Interviewer: How does this 70-residue minibinder sit on its target, a DUF4296 domain-containing protein?

Target: MRKYLYLSIILLLFACAPEKPKAPADALTQQQMSDVLADMHLADVISSGKMGTDSANQAAVNYREVIYKKHNTNHQQFTESFNFYKEHPILMDSIYAEVITKLSNKETEYRGK

Starting design: MKKKIKRLLKKLSKRIKKNFKKILKIYKIGKKNKNSKTFELFEELAEELKKNGNEFALELAKAIYKRLKK

Computed backbone of the complex, before any changes:
């Protein structure tokens, strides 16, 4: 009887062999990561536009808190999510494909008449 | 104002695409063949990313480097 139980467990382990790792339950989804990162990259470039001032550095710190709030997250949750995705480069590539798309959509909005 | 933002967005999209494409390419090479050339490519990329102030790309590159080096 116990041998069939162990056989079941072994089969379960084979069935759970992950090809696609899953983010932790509390992590931002790939879409949420893309939204936050798009805002972060845009804000970084705007605030650090080679001004070389202390105002630019302070603005960089302040805008991150604004972005976290905008997306209903915080520094800890974002950092934990980023640390997960950076260990999974294929997932990070998908996230950044979406970031590029979101930035391109913003460009199209400004193309307007 | 709108024209300046538009050019900024275009430059940003191209830079992000280029940097992350390069990181992923070196990761795929390193996954197959862990050798001194692969680590040299990562070190060169990390220096470039530091110089450009690309925090997120640098963190990804450092994570991949650590993982390949063991």
């Amino acid at each position: 009887m116990r041998k069939y139980l162990y056989l079941s467990i072994i089969l379960l382990l084979f069935a759970c062999a992950p090809e696609k790792p899953k983010a932790p339950a509390d992590a931002l989804t790939q879409q949420q990561m893309s939204d936050v990162l798009a805002d972060m990259h845009l804000a970084d470039v705007i605030s650090s536009g080679k001004m070389g001032t202390d105002s630019a550095n302070q603005a960089a710190v302040n805008y991150r808190e604004v972005i976290y709030k905008k997306h209903n997250t915080n520094h800890q949750q974002f950092t934990e999510s980023f640390n997960f995705y950076k260990e999974h480069p294929i997932l990070m590539d998908s996230i950044y494909a979406e970031v590029i798309t979101k930035l391109s959509n913003k460009e199209t909005e400004y193309r307007g008449k | 104002m709108k024209k300046k933002i538009k050019r900024l967005l275009k430059k940003l999209s191209k830079r992000i695409k280029k940097n992350f494409k390069k990181i992923l390419k070196i990761y795929k090479i390193g996954k197959k063949n862990k050798n001194s050339k692969t680590f040299e490519l990562f070190e060169e990329l990390a220096e470039e990313l530091k110089k450009n102030g690309n925090e997120f790309a640098l963190e990804l590159a450092k994570a991949i480097y650590k993982r390949l080096k063991k």

Designer: All structures and outcomes here are computed predictions, untested by experiment. The binder's first helix runs across the target from Tyr110, past His41 and Tyr96, to Pro89. Its third helix lies against the target's Phe82, Lys86 and their neighbours. Each variant is compared with the template, the best design so far.

Interviewer: What does Leu12→Lys do in the binder's first helix?

Designer: Leu12 touches the target's His41, Leu42, Val45 and Leu103. The variant ranks far higher and becomes the template. Lysine keeps His41 and Val45 and forms a salt bridge with target Asp44. A polar side chain probably suits this partly polar site better than leucine.

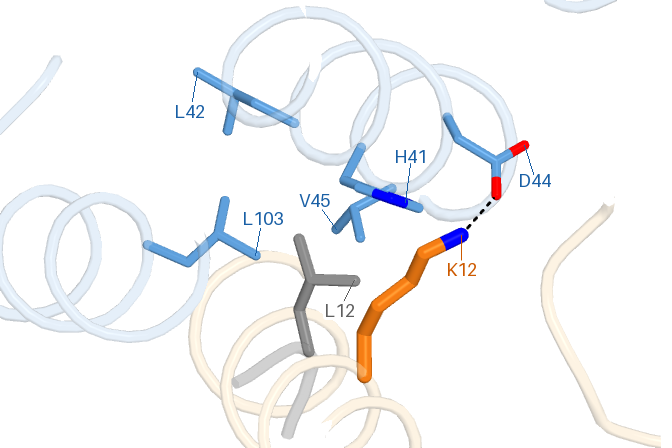
Leu12→Lys, with the old side chain gray, the new one orange, and target residues including His41, Asp44 and Val45 blue. Here and below, any dashes link polar atoms that lie close in one sampled model; the discussion ignores those that don't recur across predictions.

Interviewer: And Lys4→Ile, near the start of that helix?

Designer: Lys4 only grazes the target's Gly49. The ranking hardly moves, so the template stays. Isoleucine finds no lasting partner, suggesting there is little here for it to bury against.

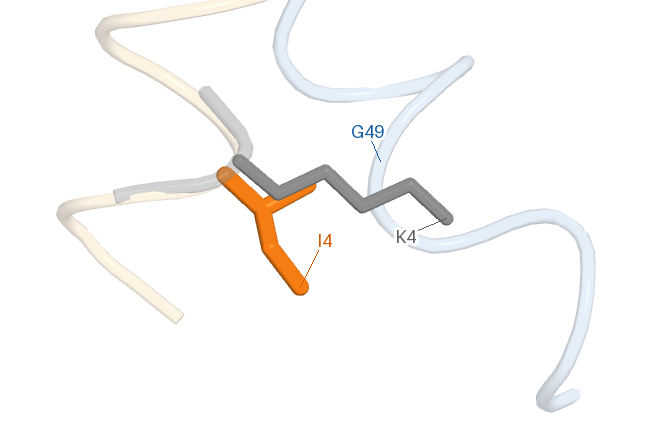
Lys4→Ile beside target Gly49.

Interviewer: What about Leu9→Ile together with Ala63→Val and Arg67→Val in the third helix?

Designer: Leu9 nestles among the target's Leu42, Val45, Leu103, Lys106 and Glu107. Ala63 touches target Lys86, while Arg67 makes a salt bridge and a backbone hydrogen bond to target Glu87. This is a far poorer predicted binder. Ile9 trades Val45 and Lys106 for target Tyr110, Val63 adds Glu87, and Val67 loses both of arginine's bonds. Those losses, or the low helix preference of beta-branched residues, could be responsible, but no mutation is isolated.

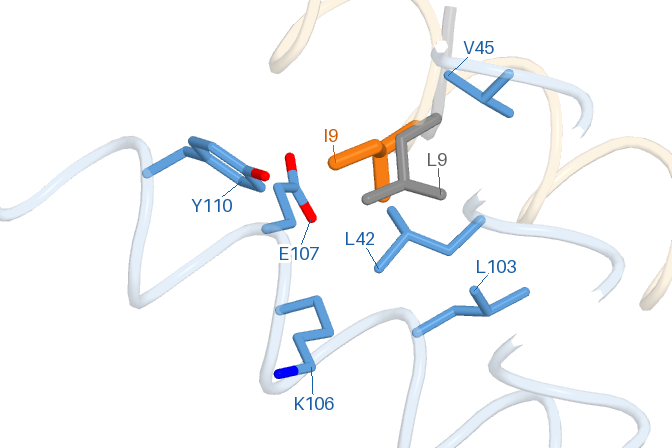
Leu9→Ile among target Leu42, Val45, Leu103, Lys106, Glu107 and Tyr110.

Interviewer: How does Phe56→Pro fare in the third helix?

Designer: Phe56 fills a pocket lined by the target's Leu37, Met40, His41, Phe78, Phe82 and Tyr96. The variant ranks far lower. Proline reaches only His41, Phe82 and Tyr96, and the salt bridge from binder Glu55 to target Arg64 disappears. The mostly hydrophobic pocket is probably left underfilled.

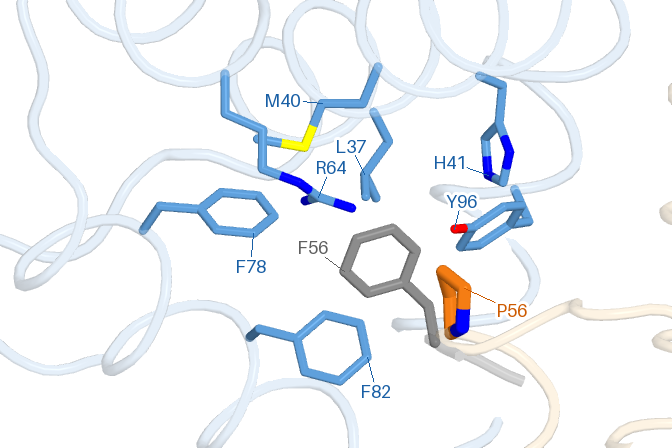
Phe56→Pro with target residues including Leu37, Met40, Phe78 and Phe82.

Interviewer: And Leu60→Val, one turn along?

Designer: Leu60 rests against the target's Lys86, Pro89 and Met92. The variant ranks level with the template, which is retained. Valine loses Pro89 but keeps the other two, apparently enough here.

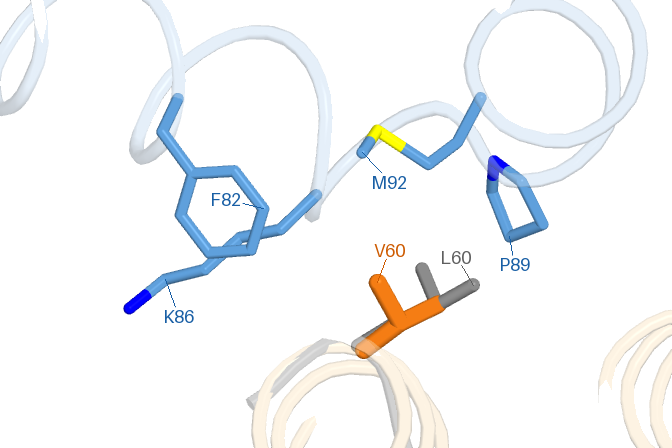
Leu60→Val near target Phe82, Lys86, Pro89 and Met92.

Interviewer: What happens with Phe56→Val?

Designer: This replaces the same ring, lodged between the target's Leu37, Met40 and aromatic residues. It gives a much poorer predicted binder, with no reliable placement on the target. Since valine and proline both fare badly, losing the large ring is a likelier cause than proline's backbone constraint alone.

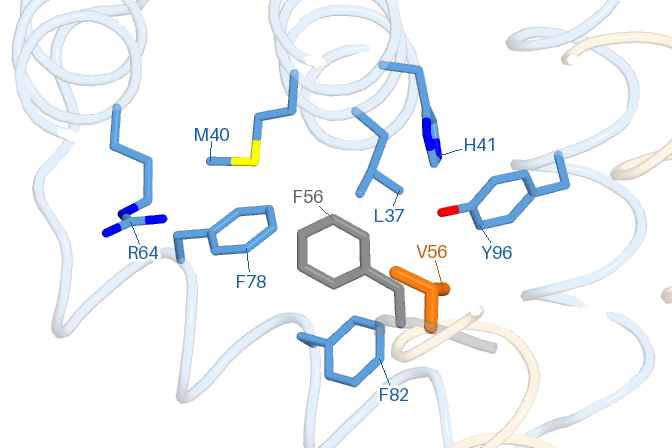
Phe56→Val with target residues including Leu37, Met40, Phe78 and Tyr96.

Interviewer: And Phe20→Met, in the first helix?

Designer: Phe20 contacts the target's Met92 and Tyr96. The ranking is essentially unchanged, and phenylalanine stays. Methionine keeps Tyr96 and exchanges Met92 for target Asp93, so a flexible hydrophobic chain seems an adequate substitute for this ring.

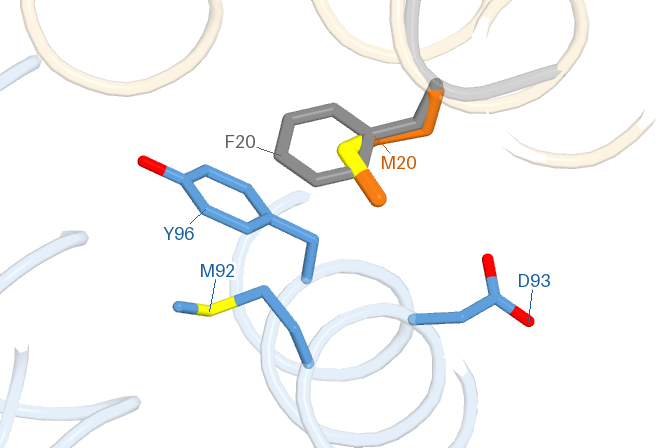
Phe20→Met beside target Met92, Asp93 and Tyr96.

Interviewer: What does reversing a charge with Lys12→Glu do?

Designer: Lys12 touches the target's His41 and Val45 and pairs with its Asp44. The variant ranks about the same, so lysine remains. Glutamate keeps Val45 and hydrogen-bonds to His41. The salt bridge therefore looks dispensable: either charge can find a polar partner, which leucine cannot.

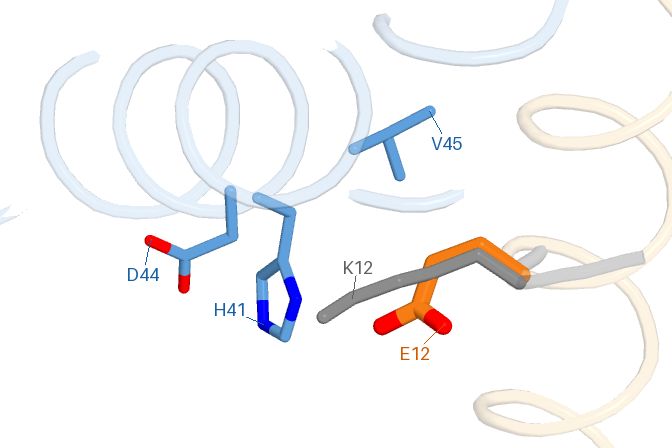
Lys12→Glu with target His41, Asp44 and Val45.

Interviewer: How about Lys6→Arg, Leu9→Arg and Lys17→Thr, all in the first helix?

Designer: Lys6 brushes target Glu107, Leu9 sits by target Leu42, Val45 and Leu103, and Lys17 touches target Ile100. The combination ranks far lower, and its position on the target is uncertain. Burying a charge in Leu9's hydrophobic site is a plausible cause, though the other mutations may contribute.

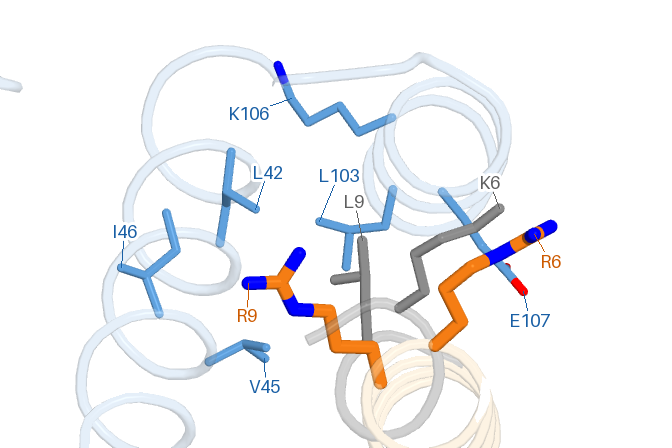
Leu9→Arg and Lys6→Arg, overlaid on the template's pose, near target Leu42, Val45, Leu103 and Glu107.

Interviewer: And Lys4→Arg?

Designer: Lys4 has just its glancing contact with target Gly49. The variant is neither a better nor a poorer predicted binder, and the template stands. Like isoleucine, arginine makes no stable contact, consistent with a peripheral position.

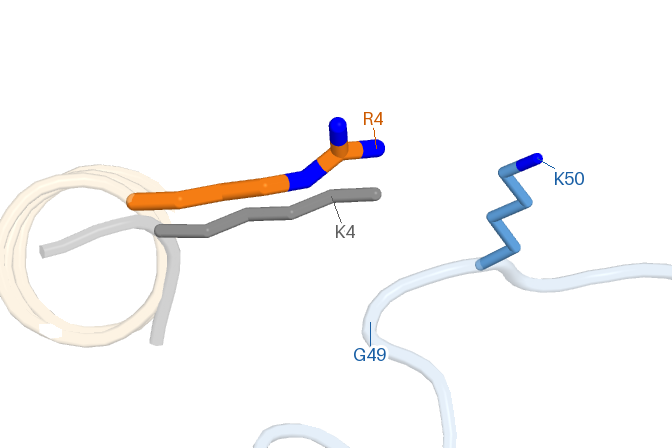
Lys4→Arg near target Gly49 and Lys50.

Interviewer: What comes of combining Leu24→Phe, Asn54→Leu and Glu59→Tyr?

Designer: Leu24, in the first helix, meets the target's Pro89 and Asp93. Asn54, in a loop, skims its His41 and Tyr96. Glu59, in the third helix, touches its Phe82 and forms a salt bridge with its Lys86. The result is a far poorer predicted binder. No dependable pose emerges, so contacts cannot explain it. Crowding by the larger side chains is one possibility.

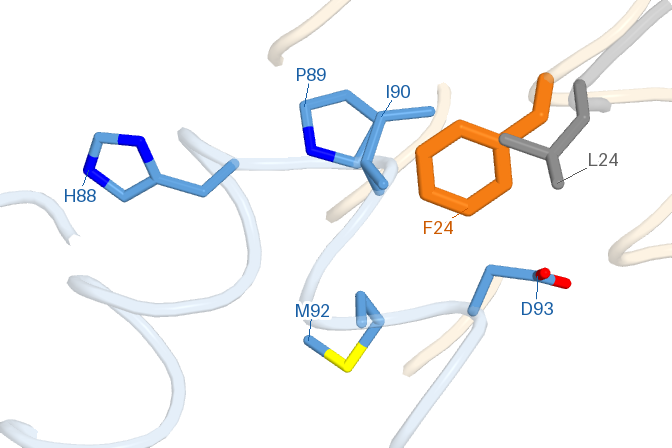
Leu24→Phe, overlaid on the template's pose, near target Pro89, Ile90 and Asp93.

Interviewer: And Leu24→Met on its own?

Designer: Leu24 lies against the target's Pro89 and Asp93. This variant ranks higher and becomes the template. Methionine keeps both contacts and also reaches target Ile90, probably because its longer, flexible chain covers more of this patch.

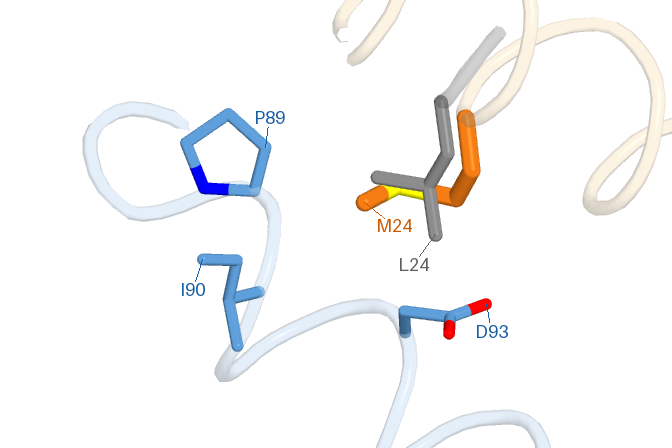
Leu24→Met with target Pro89, Ile90 and Asp93.

Interviewer: What about Lys6→Leu?

Designer: In this template, Lys6 touches the target's Glu107 and Tyr110. The ranking holds steady, and the mutation is not adopted. Leucine keeps only Glu107, suggesting that the positive charge contributes little.

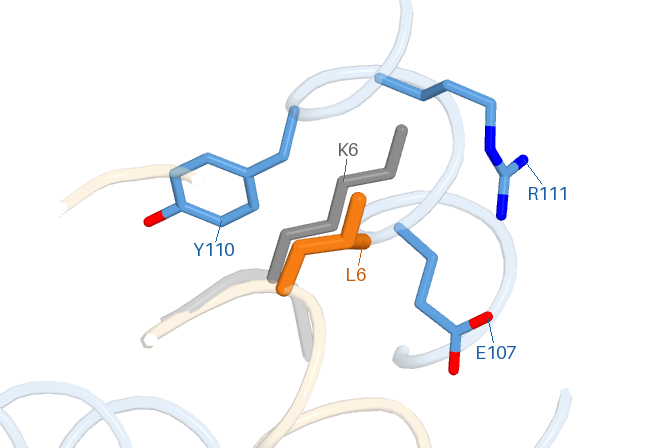
Lys6→Leu near target Glu107, Tyr110 and Arg111.

Interviewer: And Lys6→Leu with Ser13→Ile and Glu40→Arg?

Designer: Lys6 has those same partners, Ser13 lightly meets the target's Ile100, Leu103 and Ser104, and Glu40, in the binder's second helix, has no regular target contact. The variant is a better predicted binder, and all three mutations enter the template. Leu6 touches target Glu107 and Arg111, Ile13 meets target Leu103 and Glu107, and Arg40 stays unengaged. Binder Lys2 also gains a hydrogen bond to the backbone of target Tyr110. Added hydrophobic packing by Ile13 is a plausible reason, since Leu6 alone makes no difference, but the credit belongs to the combination.

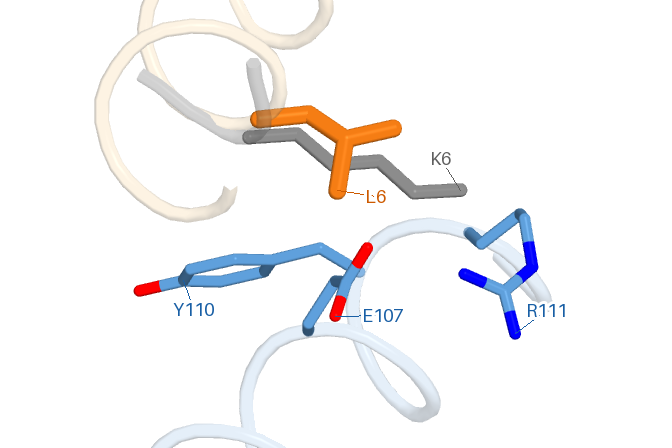
Lys6→Leu in the combined variant, with target Glu107, Tyr110 and Arg111.

Interviewer: What does Glu59→Asp do?

Designer: Glu59 leans on target Phe82 and pairs with target Lys86. The two designs rank about equally, so glutamate stays. The shorter aspartate keeps Phe82 but loses the salt bridge, which apparently matters little.

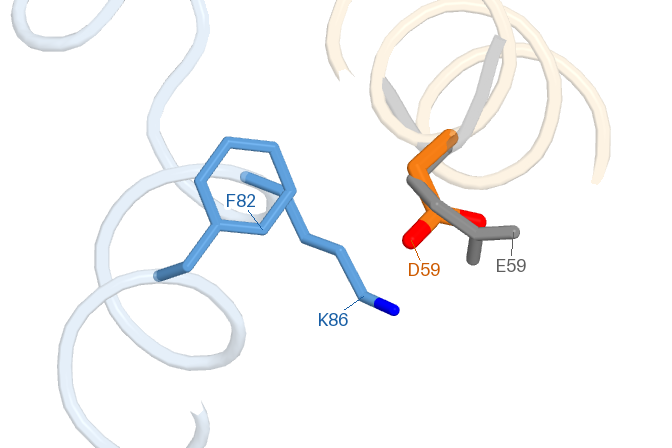
Glu59→Asp beside target Phe82 and Lys86.

Interviewer: And Leu60→Phe?

Designer: Leu60 still contacts the target's Lys86, Pro89 and Met92. The variant ranks alongside the template and does not replace it. Phenylalanine touches the same residues. Taken with valine, this suggests that the site accepts hydrophobic side chains of several sizes.

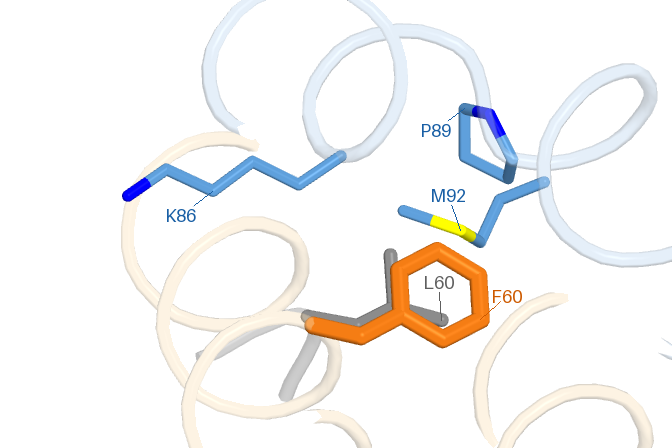
Leu60→Phe with target Lys86, Pro89 and Met92.

Interviewer: Which design comes out best overall?

Designer: The one carrying Lys6→Leu, Leu12→Lys, Ser13→Ile, Leu24→Met and Glu40→Arg. It ranks far higher than the start, and its interface is predicted with confidence.

Final design: MKKKILRLLKKKIKRIKKNFKKIMKIYKIGKKNKNSKTFRLFEELAEELKKNGNEFALELAKAIYKRLKK

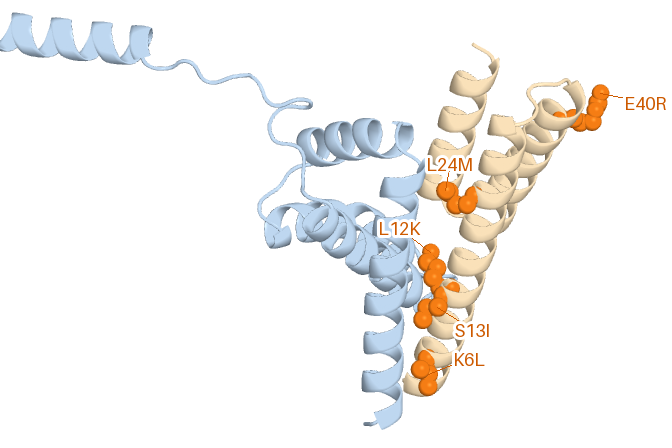
The final complex, with the target pale blue, the binder pale orange, and side chains that differ from the start as orange spheres.

Interviewer: So what does this target want from a binder?

Designer: The predictions favor a large aromatic residue at binder position 56, filling the pocket around target Phe78 and Phe82. At 12 they favor a polar side chain, of either charge, that reaches target His41 or Asp44, and at 24 a methionine extending to target Ile90. The best design also sets Leu9 and Ile13 against target Leu103, and Arg67 against target Glu87, though the evidence for these comes from combined mutations.

Binder positions 4, 20 and 60 tolerate the substitutions tried, as 59 does aspartate. The predictions argue against shrinking position 56 and, less certainly, against putting a charge at 9, removing Arg67's bonds, or adding bulk at 24, 54 and 59 together.